User: The target is small ribosomal subunit protein bS6 from Actinomycetota: MRHYELMVILDPSLDERTVAPSLENFLNVIRNDGGSVEKVDVWGRRRLAYEIDKQAEGIYVVLDLNSEPASVKELDRQLNLNETVLRTKVLRRVVEPRKAARVARAAAKAKNRPEASV

The starting binder is a nanobody: QVQLVESGGGVVQPGRSLRLSCAASGFTSRFSEMGWYRQAPGKQRELVASIWLGDDDTNYADSVKGRFTISRDNSKNTMYLQMNSLKPEDTAVYYCAKILIGPGEDEYYWGQGTQVTVSS

Predicted complex (target, then binder):
Amino acid sequence: MRHYELMVILDPSLDERTVAPSLENFLNVIRNDGGSVEKVDVWGRRRLAYEIDKQAEGIYVVLDLNSEPASVKELDRQLNLNETVLRTKVLRRVVEPRKAARVARAAAKAKNRPEASV
Amino acid sequence: QVQLVESGGGVVQPGRSLRLSCAASGFTSRFSEMGWYRQAPGKQRELVASIWLGDDDTNYADSVKGRFTISRDNSKNTMYLQMNSLKPEDTAVYYCAKILIGPGEDEYYWGQGTQVTVSS
């Protein structure tokens, strides 16, 4: 199991209150493989840097996941088939072993999370 | 603290090529995108190309599709813009940008720009 963040940008015509419930069936891809959904963070309606499907805005949701890589890939695939999903982005959290060891010795134990590898 | 340094601009004849480089510094573990913007005299700054720093997904302005290519070298923390078949209309100051995407407003960081002039 690895830590992932998954950003989902949804059709701005949706009601923000229904966004998290509408994702629940998709998230079972993660749960059925023994993973977990740590957080569903609805950021809300935001202006896009460029249009997606002629939309200038989108509803942003960020999901914190513990999952196998294949399950996140399948979740991402299923989301992108949905007409209300404009775009998704996956970020994998990877702790560099040598850097993590140096941070651990510093005693201040907010883990220094590295950028996701490509 | 994100810092961006552009290089590679110059004066070239129509039909020639240039390669812009953007060296980025500063560490982040956030969703982020980098891109090239340009501004011609008397015009608004416009997006030319962008690249997502997670999966290298790219986007291009219609006016440059097929001629320009954005790429990255993760090991050098450097972004490139290969500009082929340059036209006088491509004359502008080109800016490197990094966009940190977060729950609040996005944070934009800009380089100082590099001049590209396409003229005979």

How does it sit?

Reply: All structures and binding effects here come from computation rather than measurement. Numbering is sequential along each chain, not by an antibody scheme.

The binder's F31, in CDR1, lies against the target's strand residues E5, M7, V62, K89 and L91. In CDR2, W52 rests on target K89, D55 and D57 form salt bridges to that lysine, and D57 also pairs with target R87. Binder N59 and framework L47 meet the target's loop residue Y50. In CDR3, I101 covers target M7 and W43, P103 also touches W43, and target R46 is held by D106 and the backbones of G102 and G104. This is the first working design.

User: Would S29->A with G102->D likely compromise the binder's hold?

Reply: Yes, likely severely. Binder S29 in CDR1 only grazes target L91 and R93, while the G102 backbone bonds to target R46. The mutant has no reliable pose, so neither swap can be singled out.

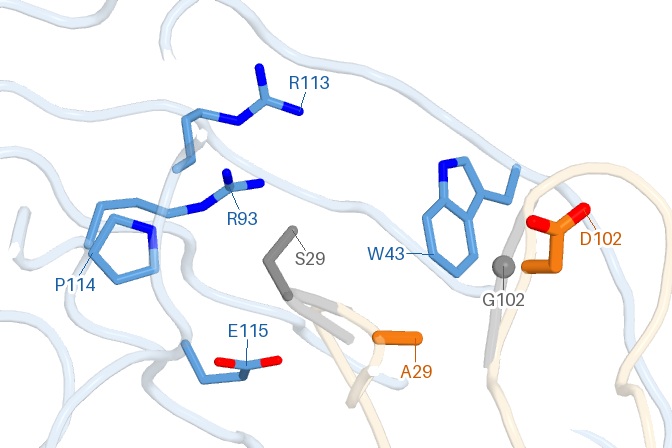
G102->D and S29->A are overlaid on the earlier pose near target W43 and R93, with old side chains gray, new ones orange and target residues blue. The close-ups each come from a single predicted structure, whose polar contacts are dashed; the discussion ignores those that don't recur across predictions.

User: If T28->Y were built, would it beat the working design?

Reply: Probably not; it is predicted to fall short. Binder T28 in CDR1 has no stable contact, yet with the bulkier tyrosine the placement becomes uncertain. The contacts do not explain why.

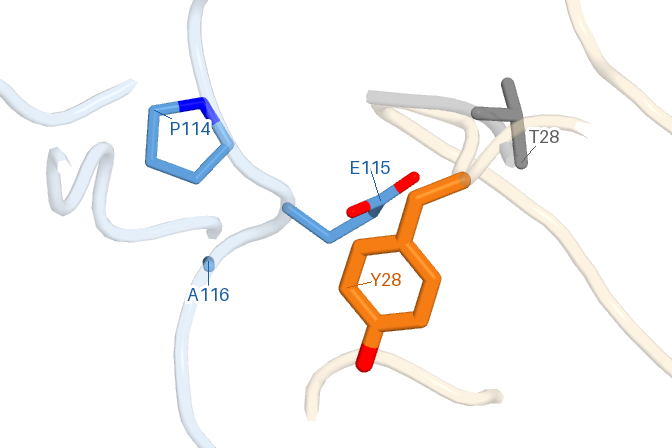
T28->Y is overlaid on the earlier pose near target P114, E115 and A116.

User: Characterise the outcome of D55->E with P103->A.

Reply: Predicted binding is greatly impaired, with no dependable pose. One swap lengthens the acid paired with target K89, and the other removes the rigid ring against target W43. Either could be responsible.

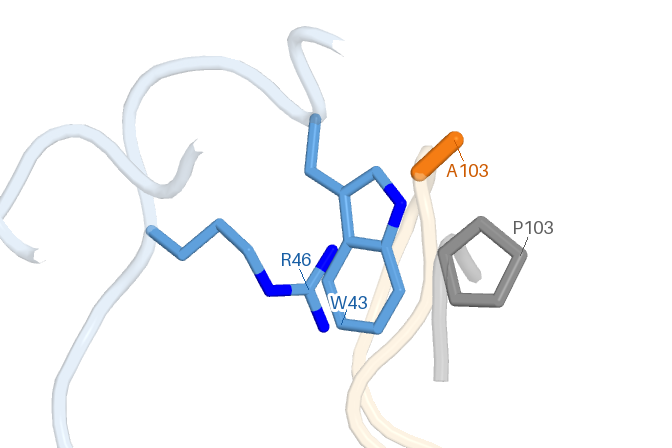
P103->A is shown with target W43 and R46.

User: Weaker or stronger: F27->A with F31->H?

Reply: Much weaker, as modelled. Binder F27 only brushes target K99, whereas F31 covers the patch around target M7, V62 and L91. That makes the polar histidine the likelier culprit, but the swaps come together and yield no trustworthy pose.

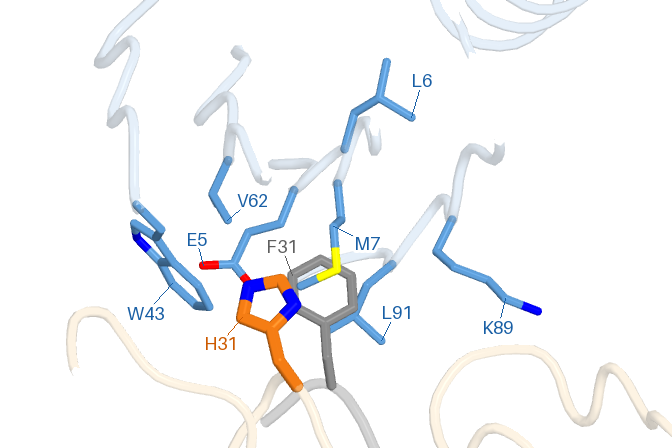
F31->H is shown with target M7, V62 and L91.

User: Is binding enhanced by F31->Y?

Reply: No, it is predicted to be sharply diminished, with no settled pose. Tyrosine adds just a hydroxyl, suggesting that the largely nonpolar patch around target M7, V62 and L91 lacks room or a partner for it.

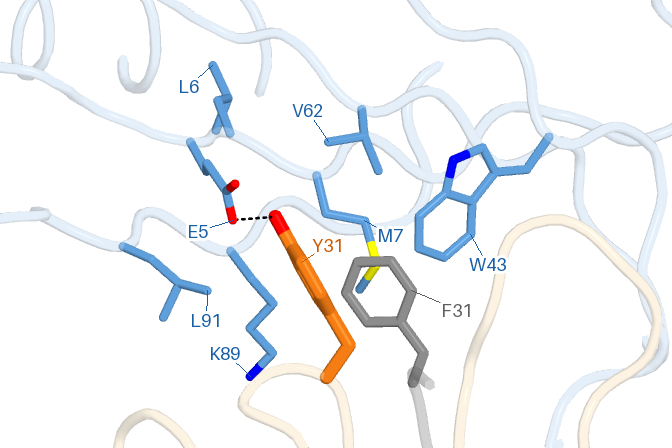
F31->Y is shown with target E5, M7, V62 and L91.

User: Give a verdict on L53->I with D106->N: tighter, looser or the same?

Reply: Tighter, by prediction, and this becomes the working design. Binder position 53 in CDR2 has no lasting contact either way. At 106, the salt bridge to target R46 becomes a neutral amide's hydrogen bond, and the pose shifts. These contacts do not reveal which swap helps.

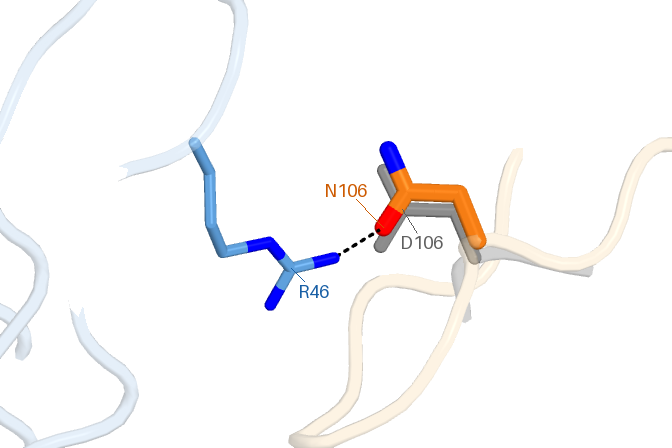
D106->N is shown beside target R46, with the old binder overlaid on the new pose.

User: Would F31->H alone likely compromise the hold?

Reply: Yes, likely by a wide margin. Binder F31 now touches target L6 as well as its original partners, and histidine leaves no reliable pose. Together with the tyrosine result, this suggests that the patch prefers a nonpolar ring.

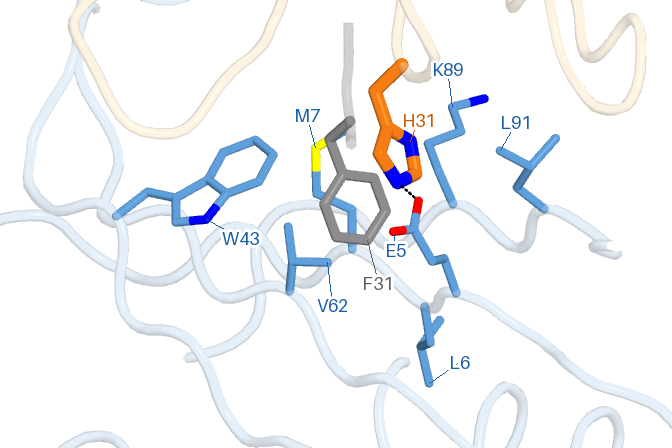
F31->H is shown with target L6, M7, V62 and L91.

User: Would a mutant with D55->N and N106->D beat the working design?

Reply: Probably not; it is expected to fall far short. It removes the charge paired with target K89 and restores an acid where N106 bonds to target R46. Its placement is too uncertain to divide the blame.

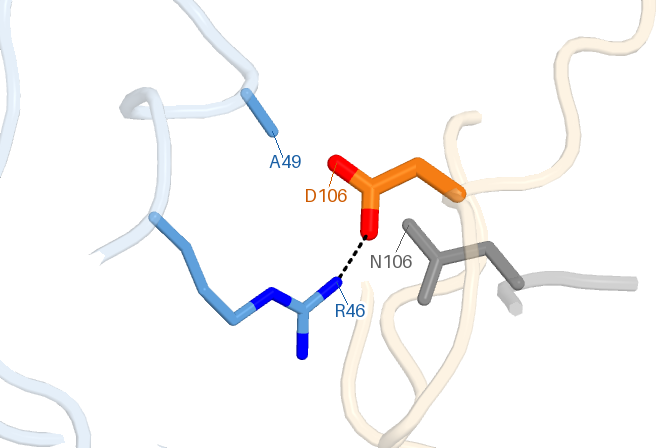
N106->D is shown with target R46 and A49.

User: Characterise D55->N, G104->E and Y108->L together.

Reply: Computed binding is impaired. In a different pose, binder N55 bonds to the backbone of target V90 instead of pairing with K89. Binder E104 only skims target R46, losing glycine's backbone bond, and position 108 in CDR3 has no stable contact either way. Either lost interaction might matter.

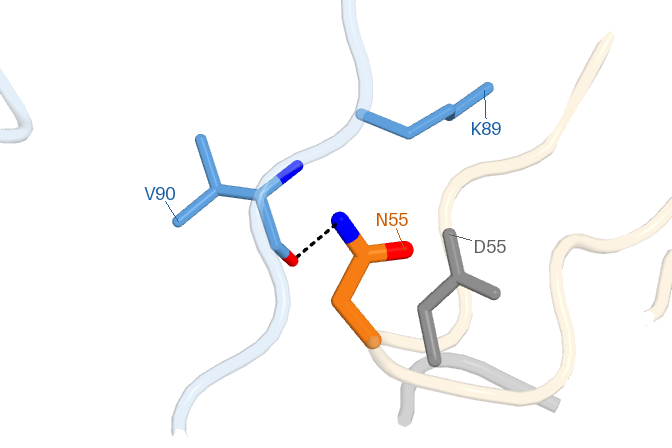
D55->N is shown with target K89 and V90.

User: Weaker or stronger: N59->T with N106->D?

Reply: Weaker, in the prediction. Binder T59 still leans on target Y50, and D106 regains its salt bridge to target R46 as the pose shifts. Those contacts leave the loss unexplained, but they show that a charge pair guarantees no gain.

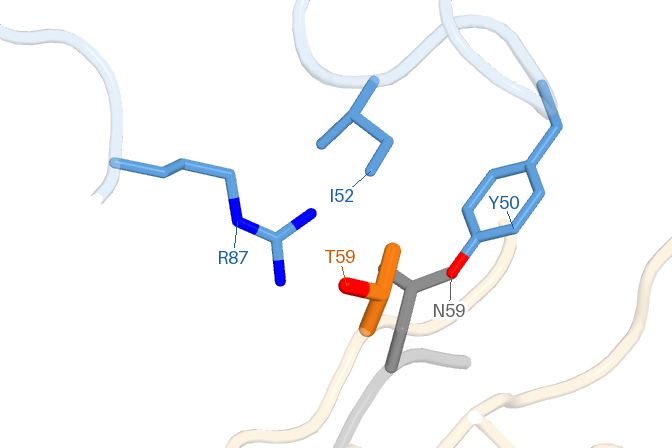
N59->T is shown with target Y50, I52 and R87.

User: Is binding enhanced by G102->L?

Reply: No, predicted binding is essentially unaltered, so the working design stays. The bond to target R46 survives, plausibly because it uses the binder's backbone. As the pose shifts, binder R30 and E33 gain salt bridges to target E5 and R87 respectively. However, R30 also nears the like-charged target R93, and binder F31 loses target L6 and K89. These changes may cancel.

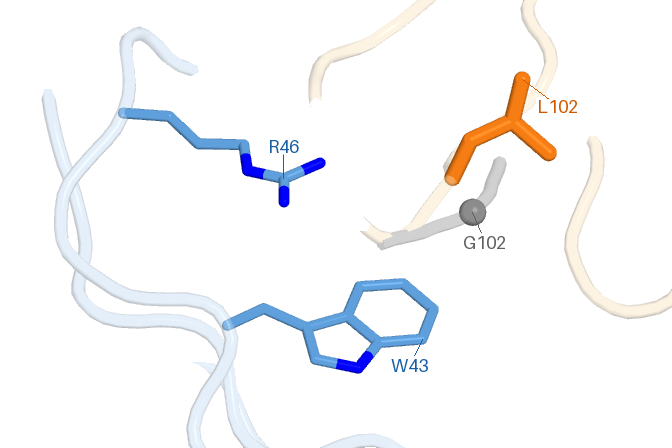
G102->L is shown with target W43 and R46.

User: Tighter, looser or the same with D55->G?

Reply: Looser, as computed. Glycine gives up the salt bridge to target K89, and a new contact between binder E33 and target Y50 in the shifted pose apparently cannot compensate. This single swap supports a role for the aspartate.

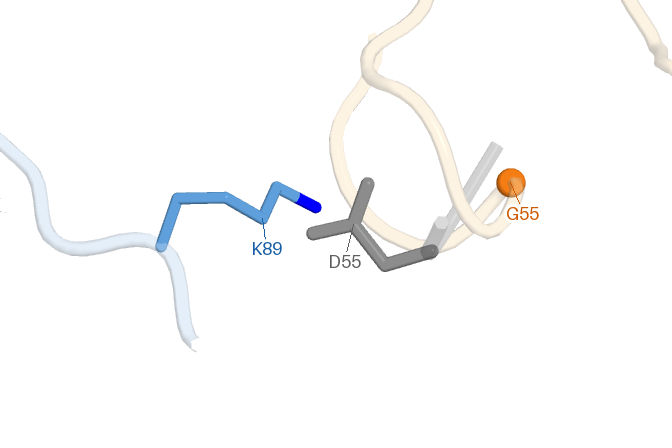
D55->G is shown with target K89.

User: Would D55->Q, N59->L and Y109->Q likely compromise the hold?

Reply: Yes, a large loss is predicted, with no dependable pose. The swaps remove an acid facing target K89, alter a contact with target Y50 and replace a CDR3 tyrosine that has no regular partner. The lost charge is a plausible contributor, though it is not isolated.

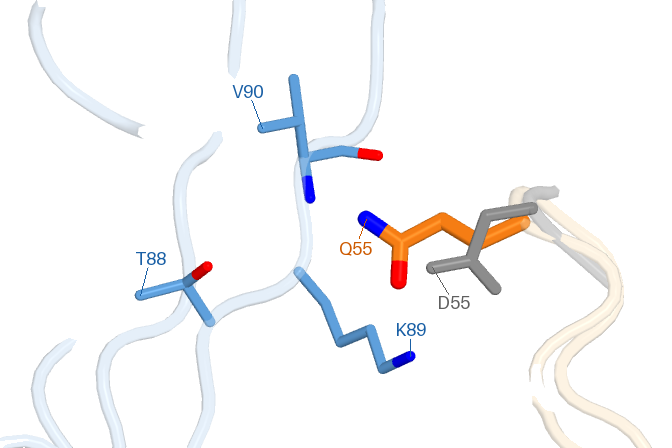
D55->Q is overlaid on the earlier pose near target T88, K89 and V90.

User: If G102->L, E105->G and Y109->R were combined, would that beat the working design?

Reply: Most likely, yes, and this predicted gain makes it the new working design. Binder L102 keeps the backbone bond to target R46, position 105 still only grazes that arginine, and 109 still lacks a stable contact. In the shifted pose, binder R30 pairs with target E5 and touches L91 but nears R93, while binder F31 loses target L6 and K89. Since G102->L alone is neutral, the gain probably needs at least one of the other swaps, though their contacts do not show why.

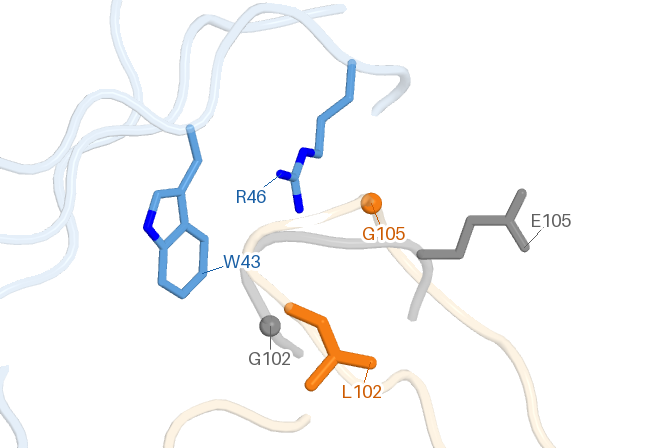
G102->L and E105->G are shown with target W43 and R46.

User: Characterise W52->Y, D55->T and D57->Y together.

Reply: Modelled binding is heavily impaired, with no credible pose. In the working design, binder W52 spans target M7, R87 and K89, and both aspartates pair with K89. Shrinking the ring while removing both charges probably dismantles the grip on that lysine.

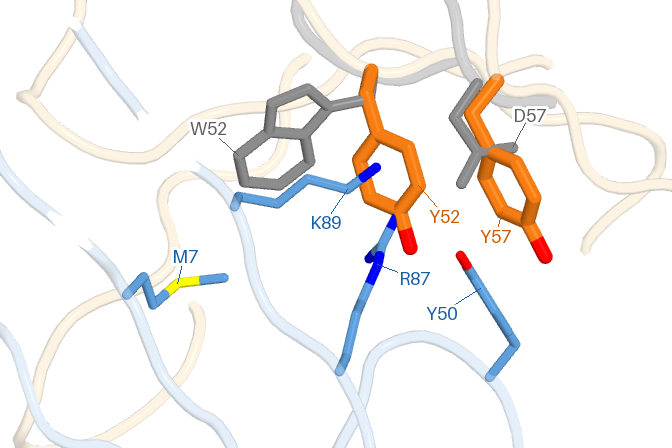
W52->Y and D57->Y are overlaid on the earlier pose near target M7, Y50, R87 and K89.

User: Weaker or stronger: L102->N, G105->Q and Y108->S?

Reply: Far weaker, by prediction. Binder N102 keeps the backbone bond to target R46, Q105 still just brushes it, and S108 loses a faint touch on target A49. Elsewhere, binder Y37 and I99 gain contact with target Y50 and A49 respectively, while binder R30 and N59 lose target L91 and Y50. These modest exchanges do not readily explain so large a drop.

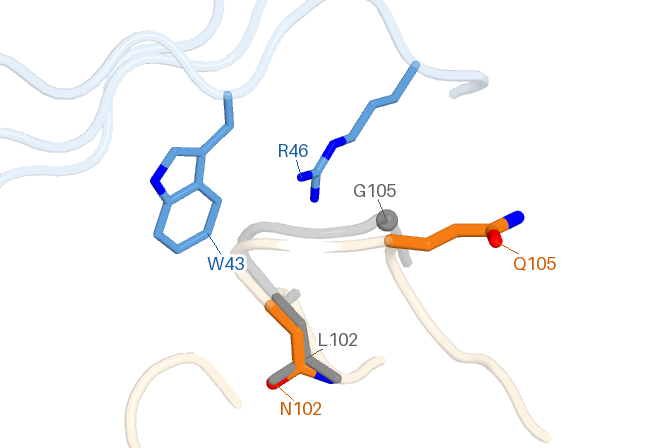
L102->N and G105->Q are shown with target W43 and R46.

User: Is binding enhanced by I101->Y?

Reply: Yes, it is predicted to be enhanced, and the swap joins the working design. This CDR3 tyrosine keeps isoleucine's contacts with target M7 and Y60 but gives up W43. Binder F31 regains target L6 and K89, binder E33 meets target Y50, and binder R30 leaves target L91. The aromatic ring may help the wider interface seat better.

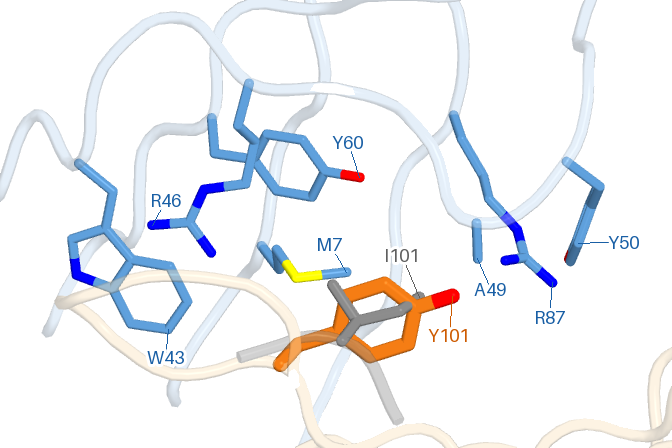
I101->Y is shown with target M7, W43 and Y60.

User: Which design is best overall?

Reply: The one carrying L53->I, I101->Y, G102->L, E105->G, D106->N and Y109->R, which has a confidently modelled interface and is predicted to bind far better than the start: QVQLVESGGGVVQPGRSLRLSCAASGFTSRFSEMGWYRQAPGKQRELVASIWIGDDDTNYADSVKGRFTISRDNSKNTMYLQMNSLKPEDTAVYYCAKILYLPGGNEYRWGQGTQVTVSS

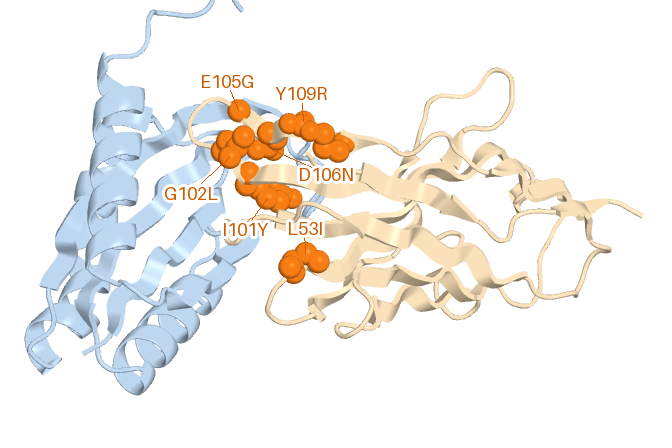
The final complex shows the target in pale blue and the binder in pale orange, with side chains changed from the start as orange spheres.

User: What does this target want from a binder?

Reply: The predictions favor phenylalanine at binder position 31, against target M7, V62 and L91. Around target K89 and R87, they favor a broad ring and acids, supplied by binder W52, D55, D57 and E33, though only D55 is tested alone.

In CDR3, they favor tyrosine over isoleucine at 101, against target M7 and Y60. Binder P103 rests on target W43, and target R46 takes hydrogen bonds from binder N106 and the backbone at 102 and 103, with glycine or leucine both acceptable at 102. N106 also bonds to target Y60 and the R47 backbone. Binder E33, Y37, L47, N59, I99 and Y108 surround the target's A49 and Y50.

The predictions argue against polar rings at binder position 31, tyrosine at 28 and replacing D55, since every mutant lacking that aspartate fares worse.